# Changing a nanobody against a RelE/ParE family toxin

The target was a type II toxin-antitoxin system RelE/ParE family toxin from Eggerthellaceae.

Target sequence: MTGEEARPYQVLLTEGAKQTYKRIPSGKALNRIDRMLDVLDTVPDIGSVYRPLYEAATPPFELKVVYADRYGIYYRVLEEIGQVHVYYIEDQRRDPLNRFSC

Starting nanobody, numbered sequentially rather than by an antibody scheme: QLQLVESGGGLVQPGGSLRLSCEASGFIDDDDIFYWYRQAPGKQRELVAFILSETSKIYADSVKGRFTISRDNAKNTVYLQMNSLRPEDTAIYYCVTLIREGNTKRHYWGKGTPVTVSS

A model of the two together, with the target as the first chain:
């Protein structure tokens, strides 16, 4: 049983997503987020289409989401260029109306 | 070398249950991810279930509510509990993990365990 090389997408974080990542204080949470990011650059279709509960919490375009424990990772797949753009990494304990802003 | 060995497959009647096991040999981190994939004859592989942690699991729509993925890190073992089995669940089931090796990432696949659901 030999390993099969994963077919890579290029995962790119927006500046906002990078800043959120840097502020996460838990090393365990960061490690699990890193594991999910590894999934996205190999199997990005694993996520579900994000469906906000409130109109005010609607992102500016359709996003997919995966979860690393309490953190949602919100991303878009650009199949034509083999890229995954991560727009938000949001703590799910945060008020939904305050996600995606500021 | 990492090896994944699946067991627990077999022949079962519709409505029955099976529990698949996947034992990993070699180094496995508590945060390493695992998938169950399946491939029916003449069809493409499809994701069945994914686990990062007890609070981070994903299931294919076709198996939600019927299948449960879990792991026992002390035993380096991942399970797939399959209930309310249907003929369309007939496939070879594969345990898979994704490991970072230097600058690359590799999927490691078990050899698969066949599941047949037939009356």
């Amino acid at each position: 049983m030999t390993g099969e090389e994963a077919r890579p997408y290029q995962v790119l974080l927006t500046e906002g997503a990078k800043q959120t990542y840097k502020r996460i204080p838990s090393g365990k949470a960061l490690n699990r987020i890193d594991r999910m990011l590894d999934v996205l650059d190999t199997v990005p279709d694993i996520g579900s289409v994000y469906r906000p509960l409130y109109e005010a919490a609607t992102p500016p375009f359709e996003l997919k989401v995966v979860y690393a424990d309490r953190y949602g990772i919100y991303y878009r797949v650009l199949e034509e260029i083999g890229q995954v753009h991560v727009y938000y990494i949001e703590d799910q304990r945060r008020d939904p109306l305050n996600r995606f802003s500021c | 070398q990492l090896q994944l060995v699946e067991s627990g497959g077999g022949l079962v009647q519709p409505g029955g249950s099976l529990r698949l096991s996947c034992e990993a040999s070699g180094f496995i981190d508590d945060d390493d991810i695992f998938y169950w994939y399946r491939q029916a004859p003449g069809k493409q592989r499809e994701l069945v279930a994914f686990i990062l942690s007890e609070t981070s699991k994903i299931y294919a729509d076709s198996v939600k509510g019927r299948f449960t993925i879990s792991r026992d890190n002390a035993k380096n073992t991942v399970y797939l509990q399959m209930n309310s089995l249907r003929p369309e669940d007939t496939a070879i089931y594969y345990c898979v993990t994704l490991i970072r090796e230097g600058n690359t990432k590799r999927h490691y696949w078990g050899k698969g365990t066949p599941v047949t659901v037939s009356s």

All structures and binding outcomes here were computed predictions, not measurements.

## Histidine 107 to phenylalanine

This change in the binder's CDR3 loop was predicted to be deleterious. Phe107 kept the backbone hydrogen bond to target Glu4 and added packing against target Ala6 and Thr42, but binder Leu52 lost contact with target Met36. That loss may have outweighed the local gains, and the starting sequence remained the working design.

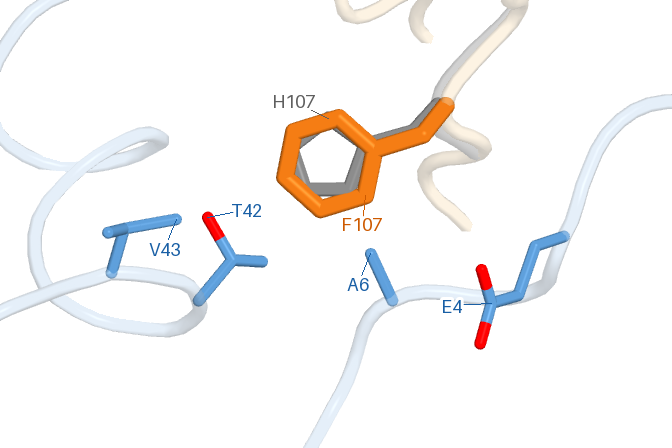
Histidine 107 (gray) to phenylalanine (orange), with target Glu4, Ala6, Thr42 and Val43 (blue). The close-ups each come from a single predicted structure, whose polar contacts are dashed; some don't hold up in repeat predictions, and the text doesn't count them.

## Aspartate 32 to serine, threonine 55 to leucine

The calculation favored this pair, which entered the working design. In CDR1, Ser32 gave up a salt bridge to target Arg35, while in CDR2, Leu55 replaced a hydrogen bond to target Asp69 with packing. Binder Asp30 gained a backbone hydrogen bond to target Arg32 as binder Asp31 lost one to Arg35. These exchanges did not readily explain the improvement.

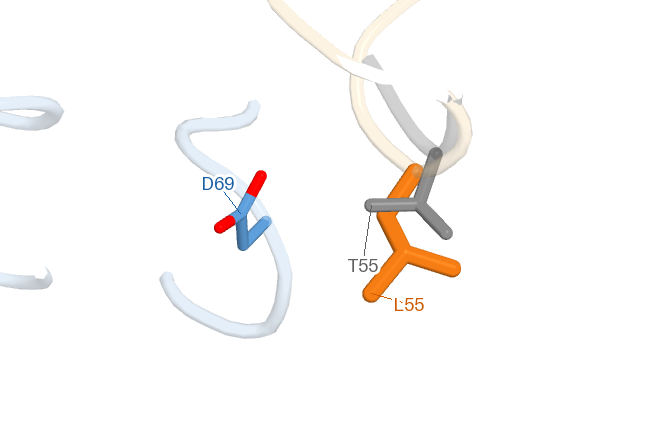
Threonine 55 to leucine, beside target Asp69.

## Aspartate 31 to glutamine, leucine 98 to glutamate, asparagine 103 to tryptophan, tyrosine 108 to asparagine

Together these were predicted to be strongly deleterious. Gln31 lost the salt bridges to target Lys28 and Arg32. In CDR3, Glu98 paired with target Arg35 but placed a negative charge near target Asp38, where leucine had packed. Either could have been costly, whereas binder positions 103 and 108 made no lasting contact before or after.

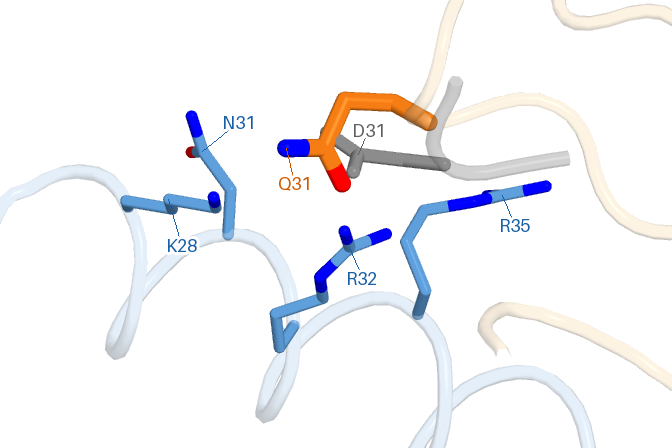
Aspartate 31 to glutamine, with target Lys28, Asn31, Arg32 and Arg35.

## Aspartate 30 to tryptophan, leucine 98 to proline, arginine 100 to lysine, tyrosine 108 to phenylalanine

The calculation strongly disfavored this design and produced no reliable complex. Previously, binder Leu98 had rested on target Asp38 and Val39, and binder Arg100 had paired with that aspartate. Proline may have distorted CDR3, but its effect was not isolated.

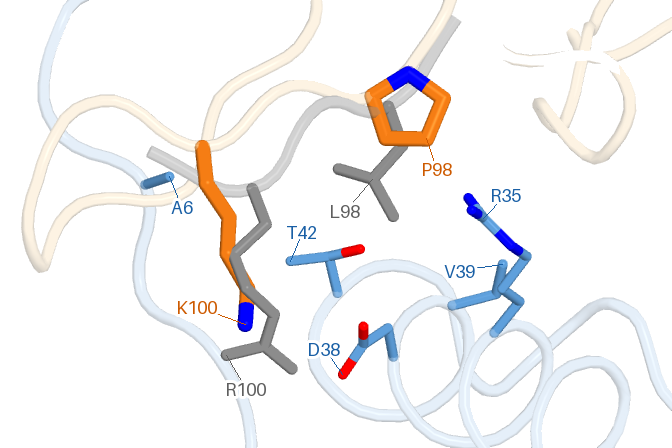
Leucine 98 to proline and arginine 100 to lysine, near target Arg35, Asp38 and Val39.

## Isoleucine 33 to tryptophan, leucine 98 to tyrosine

This pair was predicted to be highly deleterious, and the binder could not be placed with confidence. Its Ile33 and Leu98 had both lain near Val39 on a target helix, so two large rings may have crowded that surface.

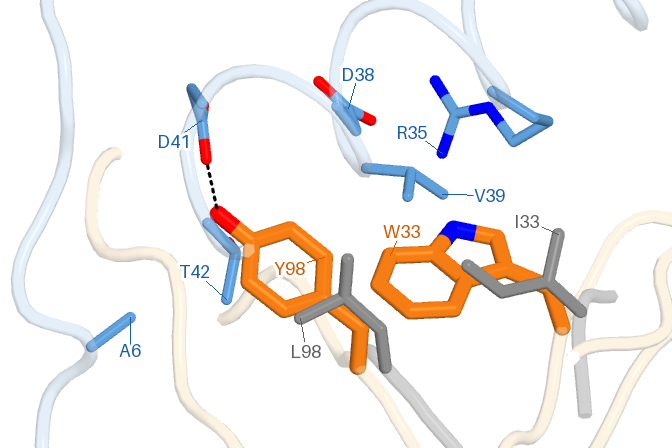
Isoleucine 33 to tryptophan and leucine 98 to tyrosine, near target Arg35, Asp38 and Val39.

## Aspartate 30 to tyrosine, asparagine 103 to tyrosine, arginine 106 to methionine, tyrosine 108 to leucine

The predicted effect was neutral, and the changes were not kept. Tyr30 preserved the backbone hydrogen bond to target Arg32, and Tyr103 found no steady partner. Met106 lay along target residues 3 to 5, where arginine had touched Glu4, and Leu108 only grazed the target's N-terminus. These binder positions appeared tolerant.

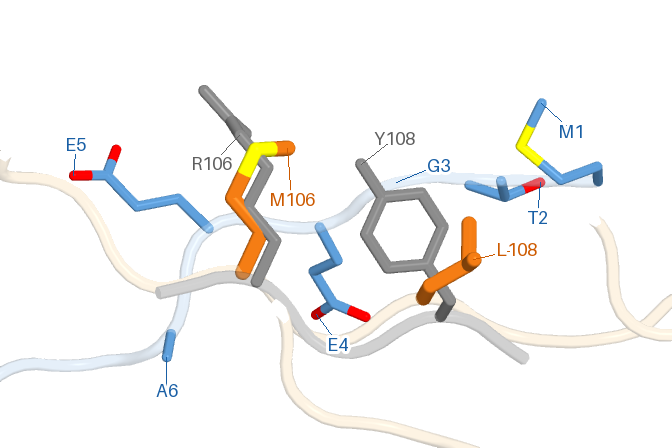
Arginine 106 to methionine and tyrosine 108 to leucine, along target Met1 to Ala6.

## Tyrosine 35 to valine, arginine 106 to alanine, histidine 107 to methionine, tyrosine 108 to leucine

This design was disfavored by the calculation. Val35 lost tyrosine's contact with target Ile46, and Ala106 lost arginine's with target Glu4. Met107 still touched target Thr42 and made a backbone hydrogen bond with target Gly3. The shortened side chains may have covered too little surface.

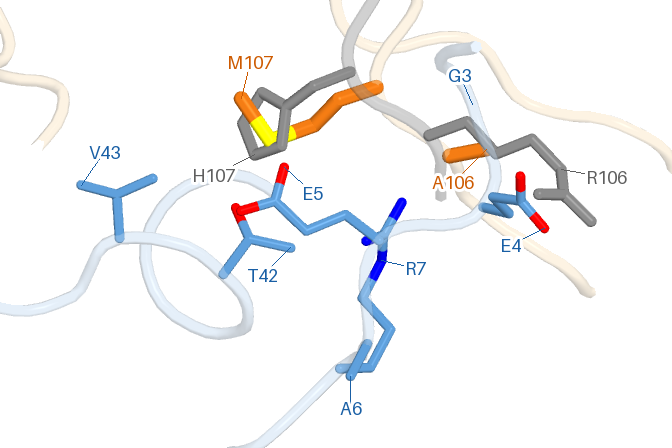
Histidine 107 to methionine and arginine 106 to alanine, near target Gly3, Glu4 and Thr42.

## Leucine 98 to phenylalanine

The change was predicted to be deleterious. Phe98 met target Asp38 and Val39 as leucine had, but binder Lys105 traded its salt bridge with Asp38 for hydrogen bonds, and binder Tyr35 left target Ile46. The ring seemed to unsettle its neighbors.

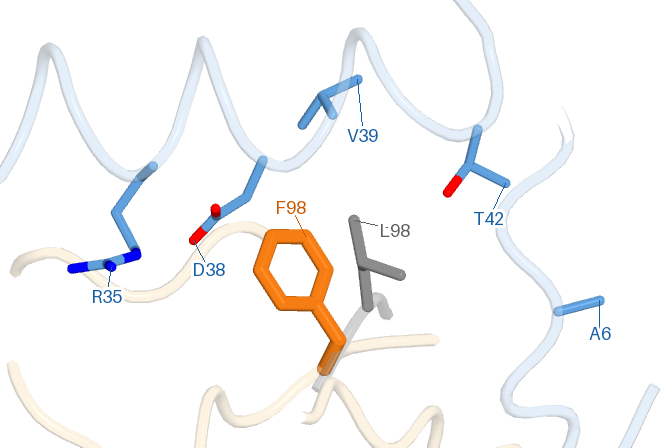
Leucine 98 to phenylalanine, near target Asp38, Val39 and Thr42.

## Arginine 106 to tyrosine

This change was neutral in the calculation and was not carried forward. Tyr106 extended arginine's contact with target Glu4 to Gly3 and Glu5. Framework Arg45 gained a salt bridge to that same Glu4, while binder Leu98 lost target Val39. Broader contact with this target loop brought no evident net advantage.

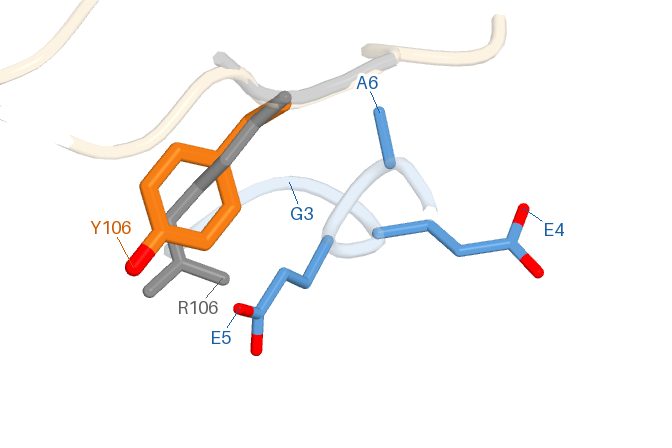
Arginine 106 to tyrosine, along target Gly3 to Ala6.

## Isoleucine 33 to valine

Predicted to be beneficial, this CDR1 change joined the working design. Ile33 had only brushed target Arg35 and Val39, whereas Val33 packed against Val39. Valine keeps isoleucine's branched, nonpolar character with one carbon fewer, which probably let it sit more snugly against the helix.

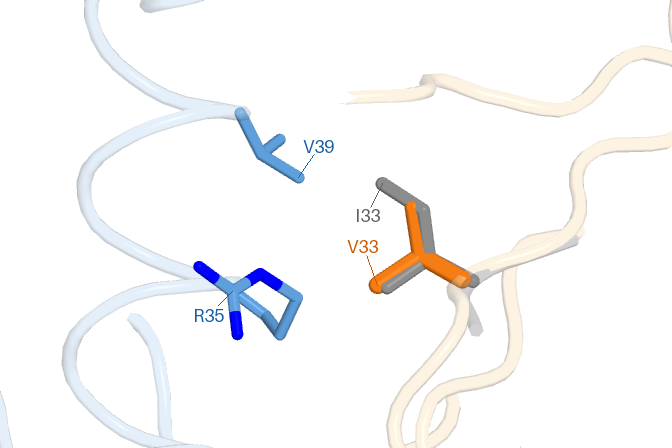
Isoleucine 33 to valine, with target Arg35 and Val39.

## Leucine 52 to tyrosine

The calculation strongly disfavored this CDR2 change. Leu52 had nestled among target Arg32, Met36 and Ala68, while tyrosine exchanged Ala68 for Arg35. Binder Asp31 also lost both salt bridges, and binder Leu98 lost target Val39. Such scattered losses suggested that the ring was too large and shifted the binder.

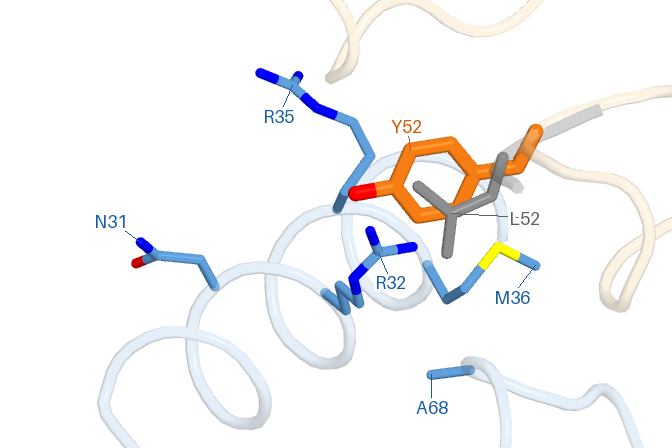
Leucine 52 to tyrosine, among target Arg32, Arg35, Met36 and Ala68.

## Serine 53 to glycine

Glycine here was predicted to be deleterious. Without the serine hydroxyl, the hydrogen bond to target Asp69 vanished, leaving only faint contact with target Arg32. Binder Leu52 and Leu55 also lost contact with target Ala68 and Asp69, respectively, so the serine probably helped hold CDR2 in place.

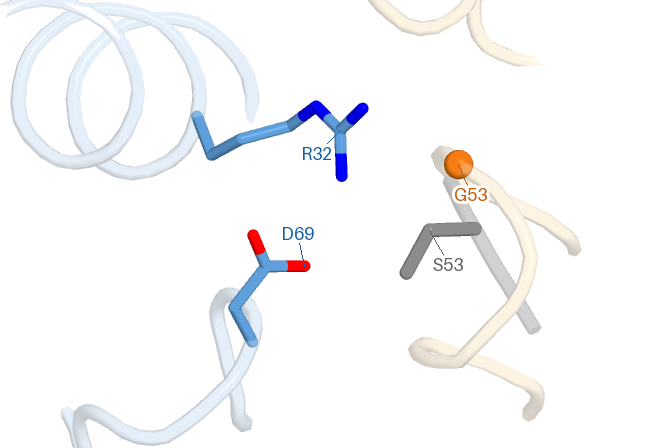
Serine 53 to glycine, with target Arg32 and Asp69.

## Tyrosine 35 to tryptophan, serine 53 to threonine, leucine 55 to isoleucine, arginine 106 to lysine

The calculation disfavored this combination. Thr53 and Ile55 preserved the hydrogen bond and packing at target Asp69. However, Trp35 touched target Val43 instead of Ile46, and Lys106 lost arginine's hold on the target's N-terminal loop. No single change could be blamed.

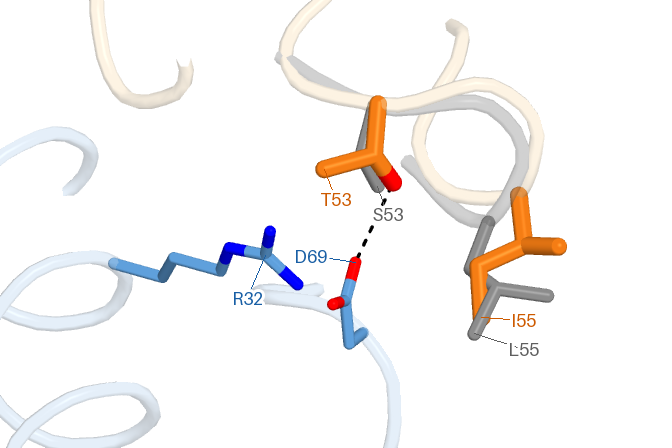
Serine 53 to threonine and leucine 55 to isoleucine, with target Arg32 and Asp69.

## Leucine 98 to phenylalanine, alongside Val33

With Val33 in the binder, this change was predicted to be neutral and was not kept. Phe98 again preserved packing on target Asp38 and Val39, and binder Lys105 again lost its salt bridge to Asp38. The smaller residue at 33 may have left more room for the ring, though the contacts did not establish this.

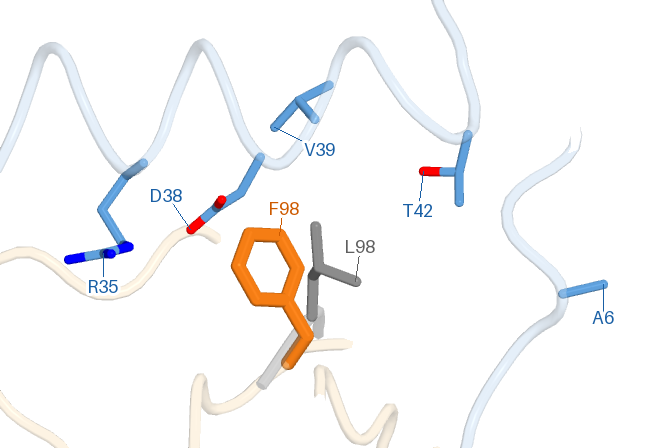
Leucine 98 to phenylalanine, beside target Arg35, Asp38 and Val39.

## Leucine 55 to serine, serine 56 to threonine, lysine 105 to leucine, histidine 107 to asparagine

This set was predicted to be beneficial and entered the working design. Ser55 and Thr56 stayed on target Asp69, although a hydrogen bond to the backbone of target Tyr67 disappeared. Leu105 gave up lysine's salt bridges to target Asp38 and Asp41 but still packed against both, adding target Arg7 and Thr42. Asn107 kept the backbone bond to target Glu4 and touched target Ala6 instead of Thr42.

Binder Arg100 gained a salt bridge to target Asp41, perhaps making up for the lost lysine while leucine broadened the packing. The credit belonged to the set as a whole.

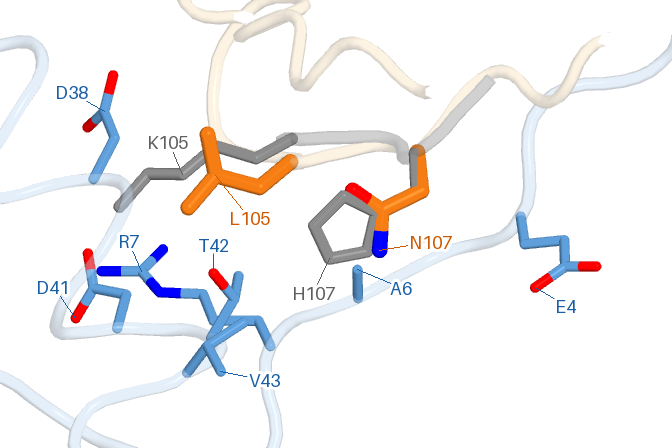
Lysine 105 to leucine and histidine 107 to asparagine, near target Glu4, Ala6, Arg7, Asp38, Asp41 and Thr42.

## Aspartate 31 to tryptophan, serine 55 to tyrosine, leucine 98 to arginine, leucine 105 to histidine

These changes were heavily disfavored by the calculation. Trp31 still touched target Lys28 and Arg32 but could not pair with their charges, while Tyr55 remained on target Asp69. Arg98 swapped packing for polar contacts with target Asp38 and Asp41, and His105 lost most of leucine's packing and the backbone bond to target Ala6. The new polar contacts apparently could not cover those losses.

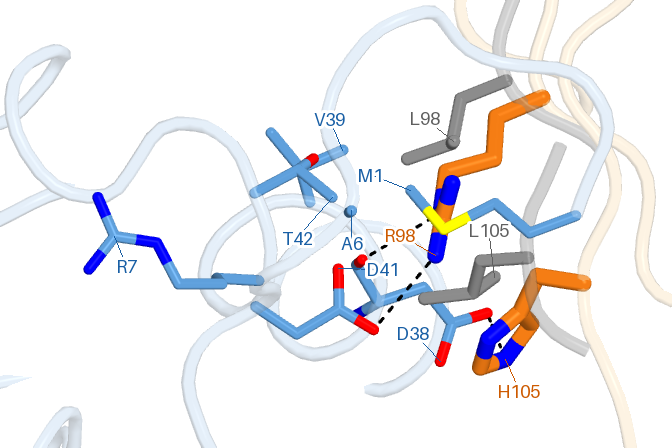
Leucine 105 to histidine and leucine 98 to arginine, near target Ala6, Asp38, Val39 and Asp41.

## Aspartate 30 to asparagine, leucine 52 to tryptophan

The pair was predicted to be strongly deleterious, and no trustworthy complex emerged. Binder Asp30 had only skimmed the target, whereas Leu52 had fitted against target Arg32, Met36 and Ala68. Given the earlier tyrosine result, bulk at 52 was the likelier cause.

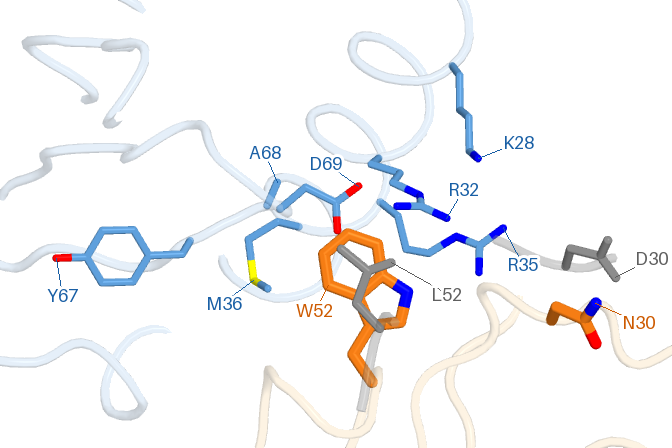
Leucine 52 to tryptophan and aspartate 30 to asparagine, near target Lys28, Arg32, Met36 and Ala68.

## The final design and what this target wants

The best design, strongly favored over the start by the calculation, carried aspartate 32 to serine, isoleucine 33 to valine, threonine 55 to serine, serine 56 to threonine, lysine 105 to leucine and histidine 107 to asparagine.

Final sequence: QLQLVESGGGLVQPGGSLRLSCEASGFIDDDSVFYWYRQAPGKQRELVAFILSESTKIYADSVKGRFTISRDNAKNTVYLQMNSLRPEDTAIYYCVTLIREGNTLRNYWGKGTPVTVSS

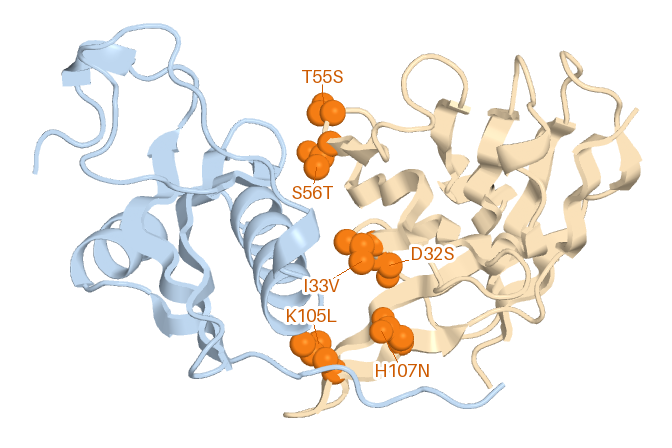
The final complex, with the target pale blue, the binder pale orange and changed side chains as orange spheres.

The predictions favored modestly sized aliphatic side chains against the target's helical face: Val33 and Leu98 on target Val39, and Leu52 between target Met36 and Ala68. Binder Leu47, Phe50 and Ile58 covered target Ile46 but were never varied.

Around that core, the favored design placed an acid at 31 against target Lys28 and Arg32, and small hydroxyl side chains at 53 and 56 against target Asp69. Its Arg100 met target Asp38 and Asp41, while Leu105 and Asn107 paired backbone to backbone with the target's N-terminal loop. Binder positions 30, 103, 106 and 108 accepted some variation.

The predictions argued most directly against an aromatic ring at 52, glycine at 53 and phenylalanine at 107. On evidence from combined changes only, they also discouraged removing the charge at 31, adding bulk at 33, and putting a charged residue or proline at 98.